# A minibinder against a Bdellovibrio DUF4189 protein

The starting design is an 83-residue minibinder that sits against a helical face and a neighbouring strand of its target, a DUF4189 domain-containing protein from Bdellovibrio. Every structure and binding outcome here is computed, not measured.

Target sequence: MKKWIASLAILFMSELAAAAWGAIAYDTTTGAWGLSWGWYNQQQAESTAISYCGQPNCRVYITGQNTYLSLATSNYDKSWAGFGRATVKYESMYWSMYYCNQGYYSCTLKASFPTNQ

Starting design: MDKYEEIDLTKEEFFKKDEESIENGPKFTGIYETDNPNILVYFYKEENTDKYVLGLFDEDKEEFLKEYLLPNVKELFKALAEL

In silico complex, binder last:
């Protein structure tokens, strides 16, 4: 998995591919969340998202490079969230809502953002 | 409830650009929290049709600004992405 991402970065050899990691962290016990974007390093993006999430049980559920990340949360259950990743913004948003709706019909789209801006 | 650990989110098949899948996905009802905290963005599926209502409500003035009737789920998410 990570080797394919690294291989793509090497093949492109561009500042955009090297400088654009983001992540979403979420805490299923409190419903806290954190976002990160614009990092050269996946681990830095993950650590930053966990830091903004700010709770002991925060975990990263999605990362991406040069893409859109989206978060949707259940209006009924703090433990349930959906995460989307796609290079087209509306598709990233769709997938976050799709997976949130797998558990519950009413969800709030909390964020949708490009990792490279 | 770590659903994404069971789902391989890094596989590109998960994020396919399949218009049919997007158009025929589950019914969506919800809110979009944009960067503008004064505007409530809400959406729901119109009963007995494939259409979606997308609405904007001004929370400060307590008044409806606009409602859009969108022909399908793909157009709903395209419109949400423009907000």
């Amino acid at each position: 998995m990570k080797k394919w991402i690294a291989s793509l970065a090497i093949l492109f050899m561009s500042e955009l591919a090297a400088a654009a990691w983001g992540a979403i962290a979420y805490d299923t016990t409190t419903g806290a969340w954190g976002l990160s974007w614009g990092w050269y390093n996946q681990q830095q993006a993950e650590s930053t998202a966990i830091s903004y999430c700010g709770q002991p049980n925060c975990r990263v559920y999605i990362t991406g490079q040069n893409t859109y990340l989206s978060l949707a949360t259940s209006n009924y259950d703090k433990s349930w969230a959906g995460f989307g990743r796609a290079t087209v913004k509306y598709e990233s948003m769709y997938w976050s809502m799709y997976y949130c709706n797998q558990g519950y019909y009413s969800c709030t789209l909390k964020a949708s953002f490009p990792t490279n801006q | 409830m770590d659903k994404y650990e069971e789902i391989d989110l890094t596989k590109e098949e998960f994020f396919k650009k399949d218009e049919e899948s997007i158009e025929n996905g589950p019914k969506f009802t919800g809110i979009y929290e944009t960067d503008n905290p004064n505007i409530l963005v809400y959406f729901y599926k119109e009963e007995n049709t494939d259409k979606y209502v997308l609405g904007l409500f001004d929370e400060d003035k307590e008044e409806f600004l606009k409602e859009y009737l969108l022909p399908n789920v793909k157009e709903l998410f395209k419109a949400l992405a423009e907000l």

The binder's first strand pairs with the target's: Ile31 and Glu33 make backbone hydrogen bonds along target Cys107 and Leu109, and Glu33 forms a salt bridge with target Lys110. Binder Phe28, in the preceding loop, lies against target Tyr94, Met97, Tyr98 and Asn101. The binder's second helix presents Val73, Lys74, Phe77, Lys78 and Ala81 to the target's helical face around Tyr90 and Tyr94.

Each design is made from, and compared with, the reference, meaning the best design so far. Substitutions always refer to the binder and carry forward only when a design becomes the reference.

## The second helix and the loop around Phe28

V53I+K74E is predicted to improve binding. Binder Lys74 rests against target Tyr90, whereas Glu74 hydrogen-bonds to it, a natural role for a carboxylate near a tyrosine hydroxyl. The pose shifts, bringing binder Ile22 onto target Ser106. Position 53, in the third strand, has no lasting target contact either way, though an indirect contribution is possible. This design becomes the reference.

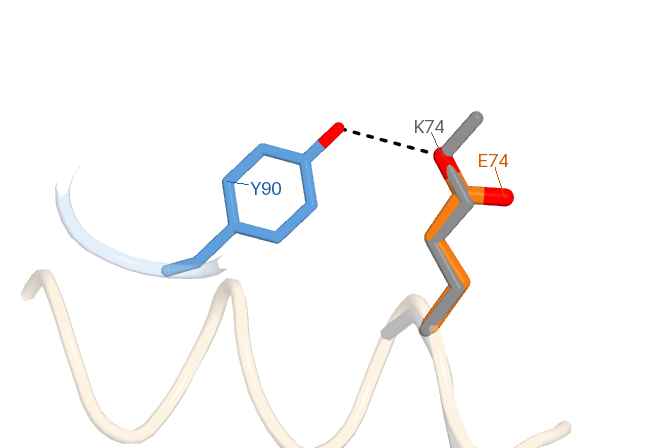
K74E beside target Tyr90, with the old side chain gray, the new one orange and target residues blue. These views use one predicted model apiece and draw its polar contacts as dashes; the text follows the consensus of the predictions, so the two can differ.

The binder bearing K27E+L80R is predicted to fall far short of the reference. In the reference, loop residue Lys27 makes a backbone hydrogen bond to target Asn101, and Leu80 in the second helix grazes target Met93. The variant cannot be placed reliably. Either the charge reversal or a charged arginine near a nonpolar patch could be responsible.

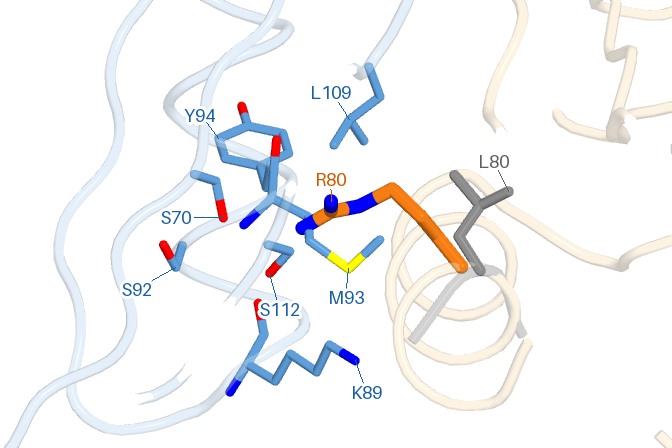
L80R, laid onto the earlier design's pose, with target residues including Lys89, Met93 and Leu109.

Under E74I, predicted binding is worse. Isoleucine cannot make the glutamate's hydrogen bond and only brushes target Tyr90. The pose shifts, and binder Ile22 leaves target Ser106. This lone substitution suggests that the hydrogen bond is worth more here than added hydrophobic surface.

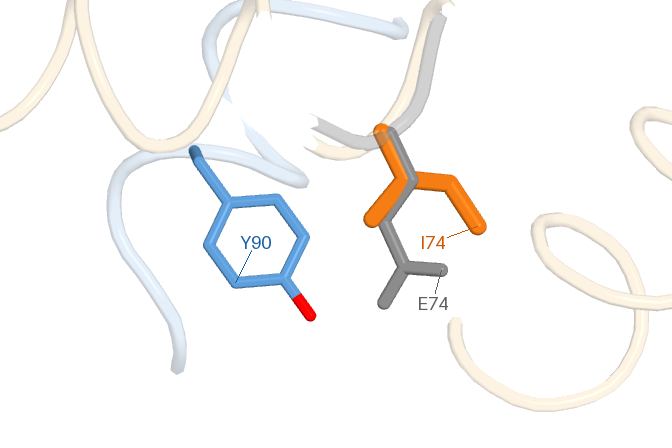
E74I beside target Tyr90.

F28I+E74K+F77W is predicted to impair binding severely, and no dependable pose emerges. It removes the binder's Phe28 ring from target Tyr94, Met97 and Tyr98, gives up the glutamate that bonds to target Tyr90, and enlarges Phe77, which nestles among target Tyr90, Met93, Tyr94 and Met97. The three effects cannot be separated.

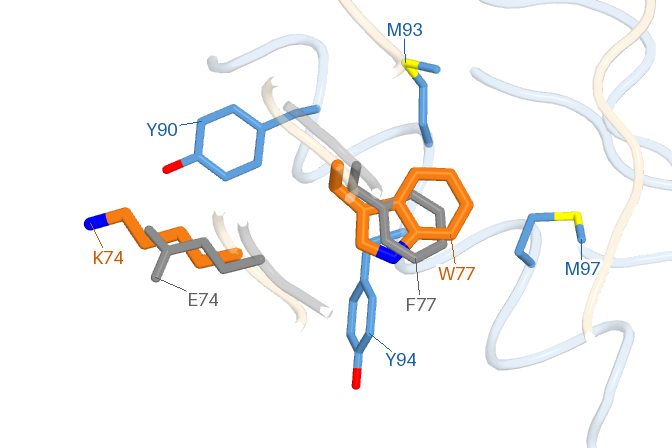
F77W and E74K with target Tyr90, Met93, Tyr94 and Met97.

The binder bearing A81I is expected to perform far below the reference. Ala81, in the second helix, sits against target Lys89 and Tyr90, and with isoleucine the placement becomes uncertain. The likely explanation is that a methyl group fits where a larger, branched side chain does not.

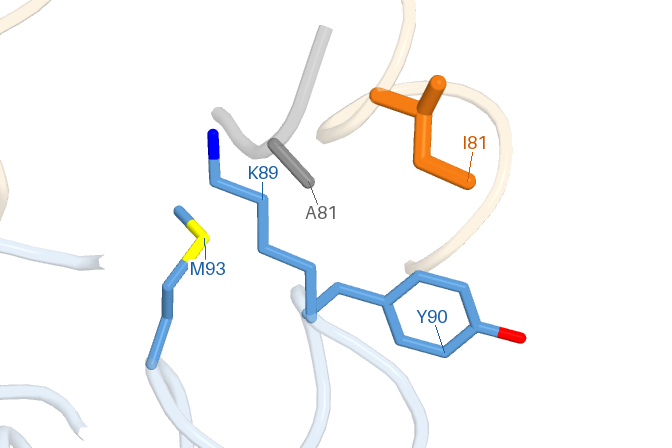
A81I with target Lys89, Tyr90 and Met93.

## The first helix, strand edge and aromatic face

Under F28M+E33G, predicted binding is much worse, with no trustworthy pose. Methionine replaces a rigid ring with a flexible chain at binder position 28. Glycine at 33 removes the side chain that lies along target Thr108 and forms the salt bridge with target Lys110, and it may also loosen the strand. Either loss could matter.

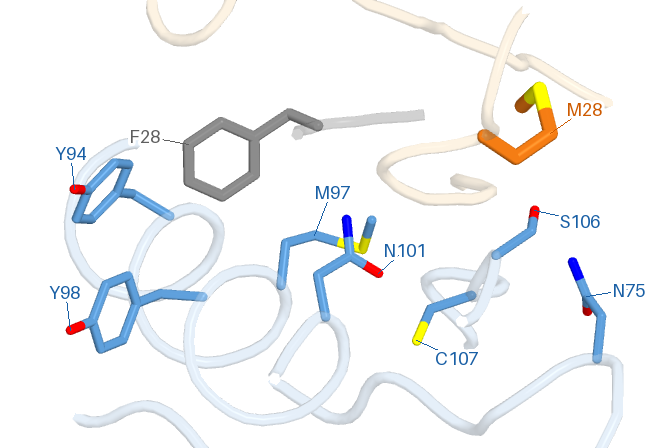
F28M, laid onto the earlier design's pose, with target residues including Tyr94, Met97, Tyr98 and Asn101.

D18Y is expected to improve binding. Asp18, in the binder's first helix, has no sustained target contact, while the longer tyrosine just reaches target Ser106. Binder Phe28 also regains its contact with target Asn101. The ring may help settle this edge of the interface, though so light a touch explains little. This design becomes the reference.

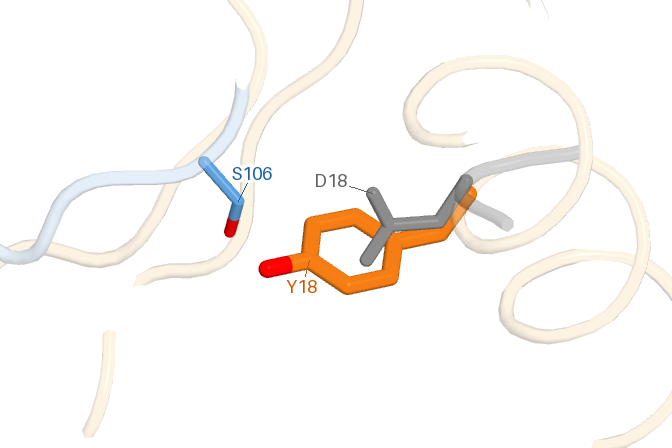
D18Y beside target Ser106.

The binder bearing F28W+F77I is predicted to lag far behind the reference. Trp28 keeps target Tyr94, Met97 and Tyr98 but loses Asn101. Ile77 keeps target Tyr90, Met93 and Tyr94 but loses Met97, and binder Glu74 no longer hydrogen-bonds to target Tyr90. Both new side chains are hydrophobic, so shape seems to matter at one or both positions.

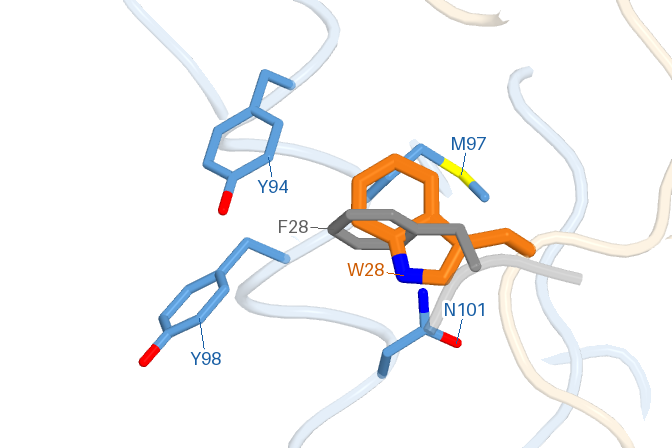
F28W with target Tyr94, Met97, Tyr98 and Asn101.

Under I31F+E74N, modelled binding is much worse. Binder Phe31 preserves the strand pairing and the contact with target Thr108, but Asn74 only skims target Tyr90 and makes no hydrogen bond to it. Binder Thr29 gains backbone bonds to target Ser106 and Cys107, while Phe28 loses target Asn101. The lost bond at 74 is a plausible cause, but the bulkier ring at 31 may share the blame.

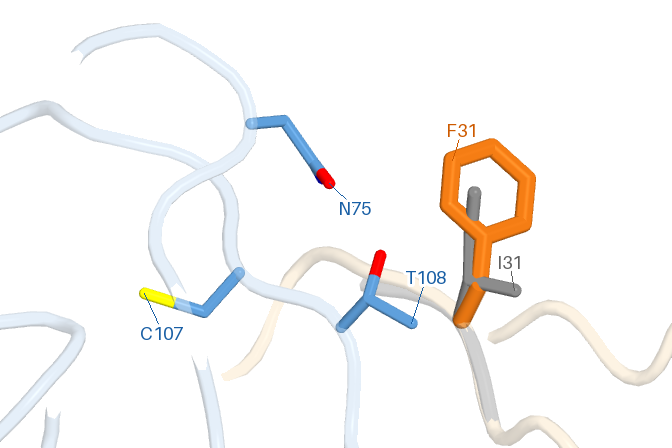
I31F with target Asn75, Cys107 and Thr108.

F28V+E74D is predicted to weaken binding greatly. Valine makes only glancing contact with the target surface that the Phe28 ring covers. Aspartate keeps the charge at 74 but, one carbon shorter, loses steady contact with target Tyr90. Binder Lys27 gains a backbone bond to target Asn101, yet both new side chains appear to lack reach.

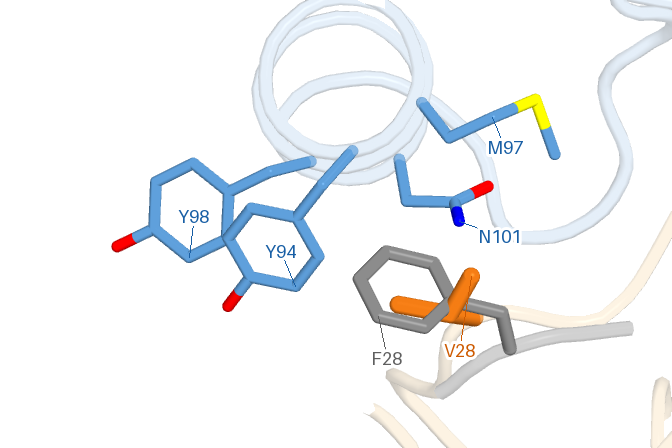
F28V with target Tyr94, Met97, Tyr98 and Asn101.

The binder bearing I22V+K27F+F77W is predicted to do far worse than the reference and has no reliable placement. It shortens Ile22, which rests on target Ser106, puts a ring where Lys27 lightly meets target Tyr98, Asn101 and Gln102, and enlarges Phe77. Crowding by tryptophan would fit both designs containing F77W, but neither isolates it.

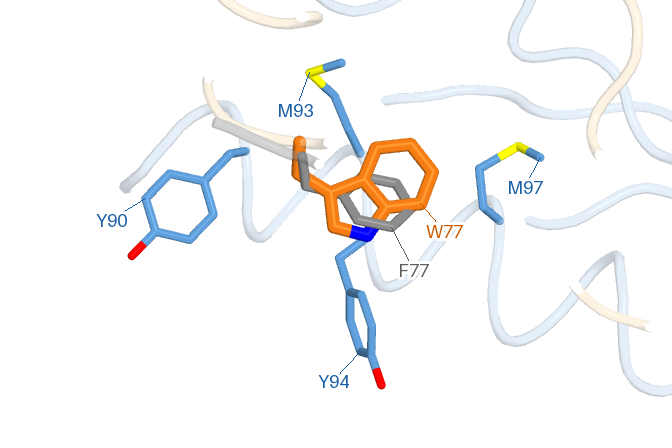
F77W with target Tyr90, Met93, Tyr94 and Met97.

Under F43W, predicted binding is worse. Both rings reach target Met97 from the binder's second strand, so tryptophan adds no new partner, and binder Phe28 loses target Asn101. The extra bulk may disturb nearby packing.

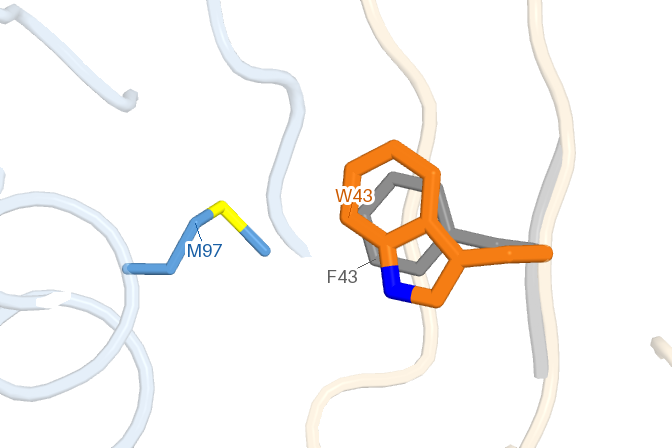
F43W beside target Met97.

## The binder's loops and the target's helical face

T34S+N36D+N48D is expected to make little or no difference to binding. None of these binder loop positions touches the target steadily before or after, which fits their tolerance of small polar changes. The reference is unchanged.

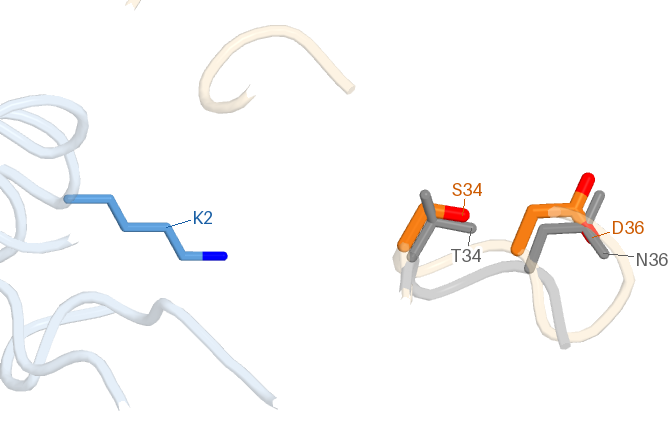
T34S and N36D with target Lys2.

The binder bearing P26D+T29V+N36D is predicted to outperform the reference. Pro26 has no steady target contact in the reference, whereas Asp26 makes a backbone hydrogen bond to target Asn101. Val29 keeps threonine's light contacts and also brushes target Asn101, while position 36 stays out of contact.

Binder Tyr18 now hydrogen-bonds to target Ser106, and Ile22 settles against target Tyr104 and Tyr105. Binder Phe28 loses target Asn101, so that contact appears dispensable. Replacing the rigid proline may let the loop and first helix seat better, although no one substitution can be credited. This design becomes the reference.

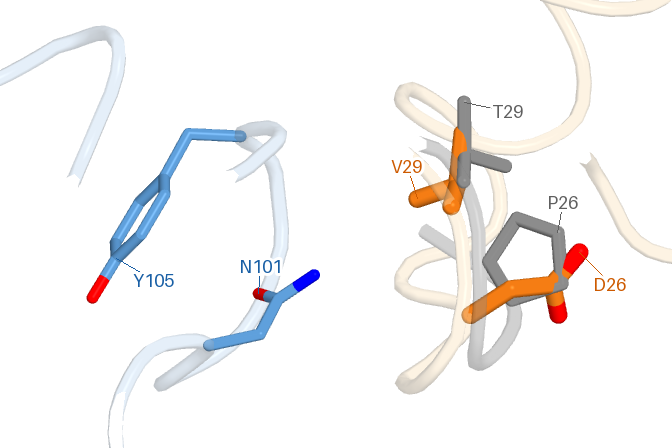
T29V and P26D with target Asn101 and Tyr105.

Under F77Y, predicted binding is much worse. The ring still meets target Tyr90, Met93, Tyr94 and Met97, but farther away binder Tyr18 loses its bond to target Ser106, and Ile22 leaves target Tyr104 and Tyr105. The added hydroxyl may be too bulky, or too costly to bury, in this largely nonpolar site.

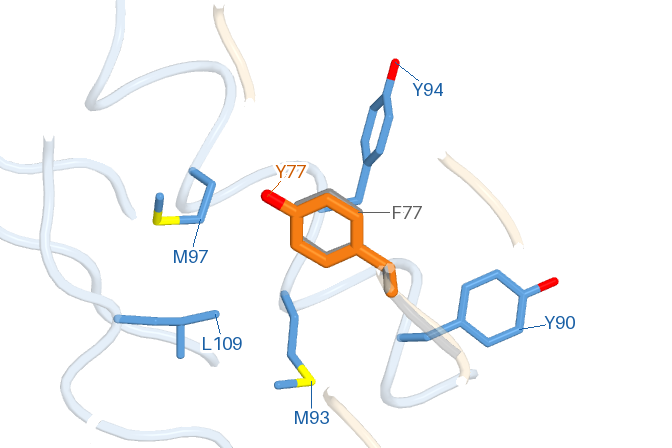
F77Y with target Tyr90, Met93, Tyr94, Met97 and Leu109.

V29T+F43I+E74K is predicted to impair binding. Binder Thr29 brushes less of the target, Ile43 no longer reaches target Met97, and Lys74 lies against target Tyr90 without a hydrogen bond. Binder Tyr32 picks up target Met97, but Tyr18, Ile22 and Lys27 lose their links to target Ser106, Tyr104 and the Tyr98 backbone, respectively. Any of the three substitutions could contribute.

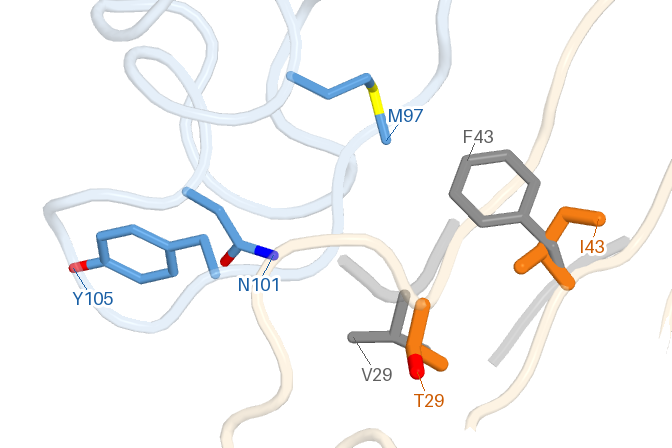
V29T and F43I with target Met97, Asn101 and Tyr105.

## The interface as a whole

The best design carries D18Y+P26D+T29V+N36D+V53I+K74E. It is predicted to bind far better than the starting design, and its interface is modelled with confidence.

Final design: MDKYEEIDLTKEEFFKKYEESIENGDKFVGIYETDDPNILVYFYKEENTDKYILGLFDEDKEEFLKEYLLPNVEELFKALAEL

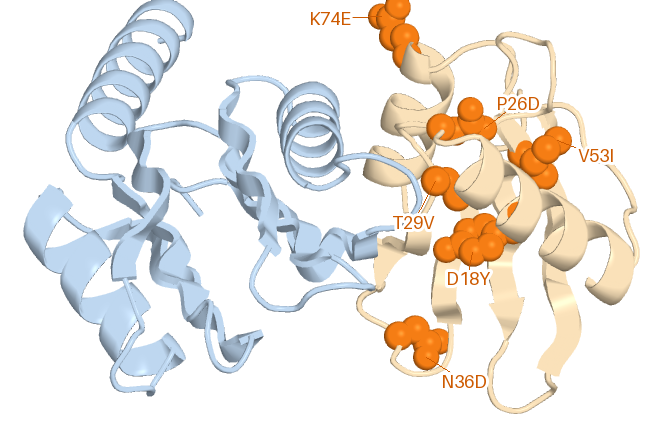
The final complex, with the target pale blue, the binder pale orange and the side chains that differ from the start as orange spheres.

The predictions favor phenylalanines at binder positions 28, 43 and 77, covering the target's tyrosine- and methionine-rich helical face. Tyrosine at 77 and tryptophan at 43 each do worse alone, and every replacement of Phe28 fares poorly, though always alongside other substitutions. Near target Tyr90, the predictions favor a small residue at binder position 81 and glutamate at 74, with the reach to form a hydrogen bond.

The preferred binder also keeps Ile31 and Glu33 paired with the target strand, including the salt bridge to target Lys110. Its Tyr18 and Ile22 meet the target loop from Tyr104 to Ser106, while Asp26 and Lys27 hydrogen-bond to target Asn101, with Val29 nearby. The changes to avoid, on these predictions, are added bulk or polarity in the snug hydrophobic centre and shorter side chains that no longer reach their partners.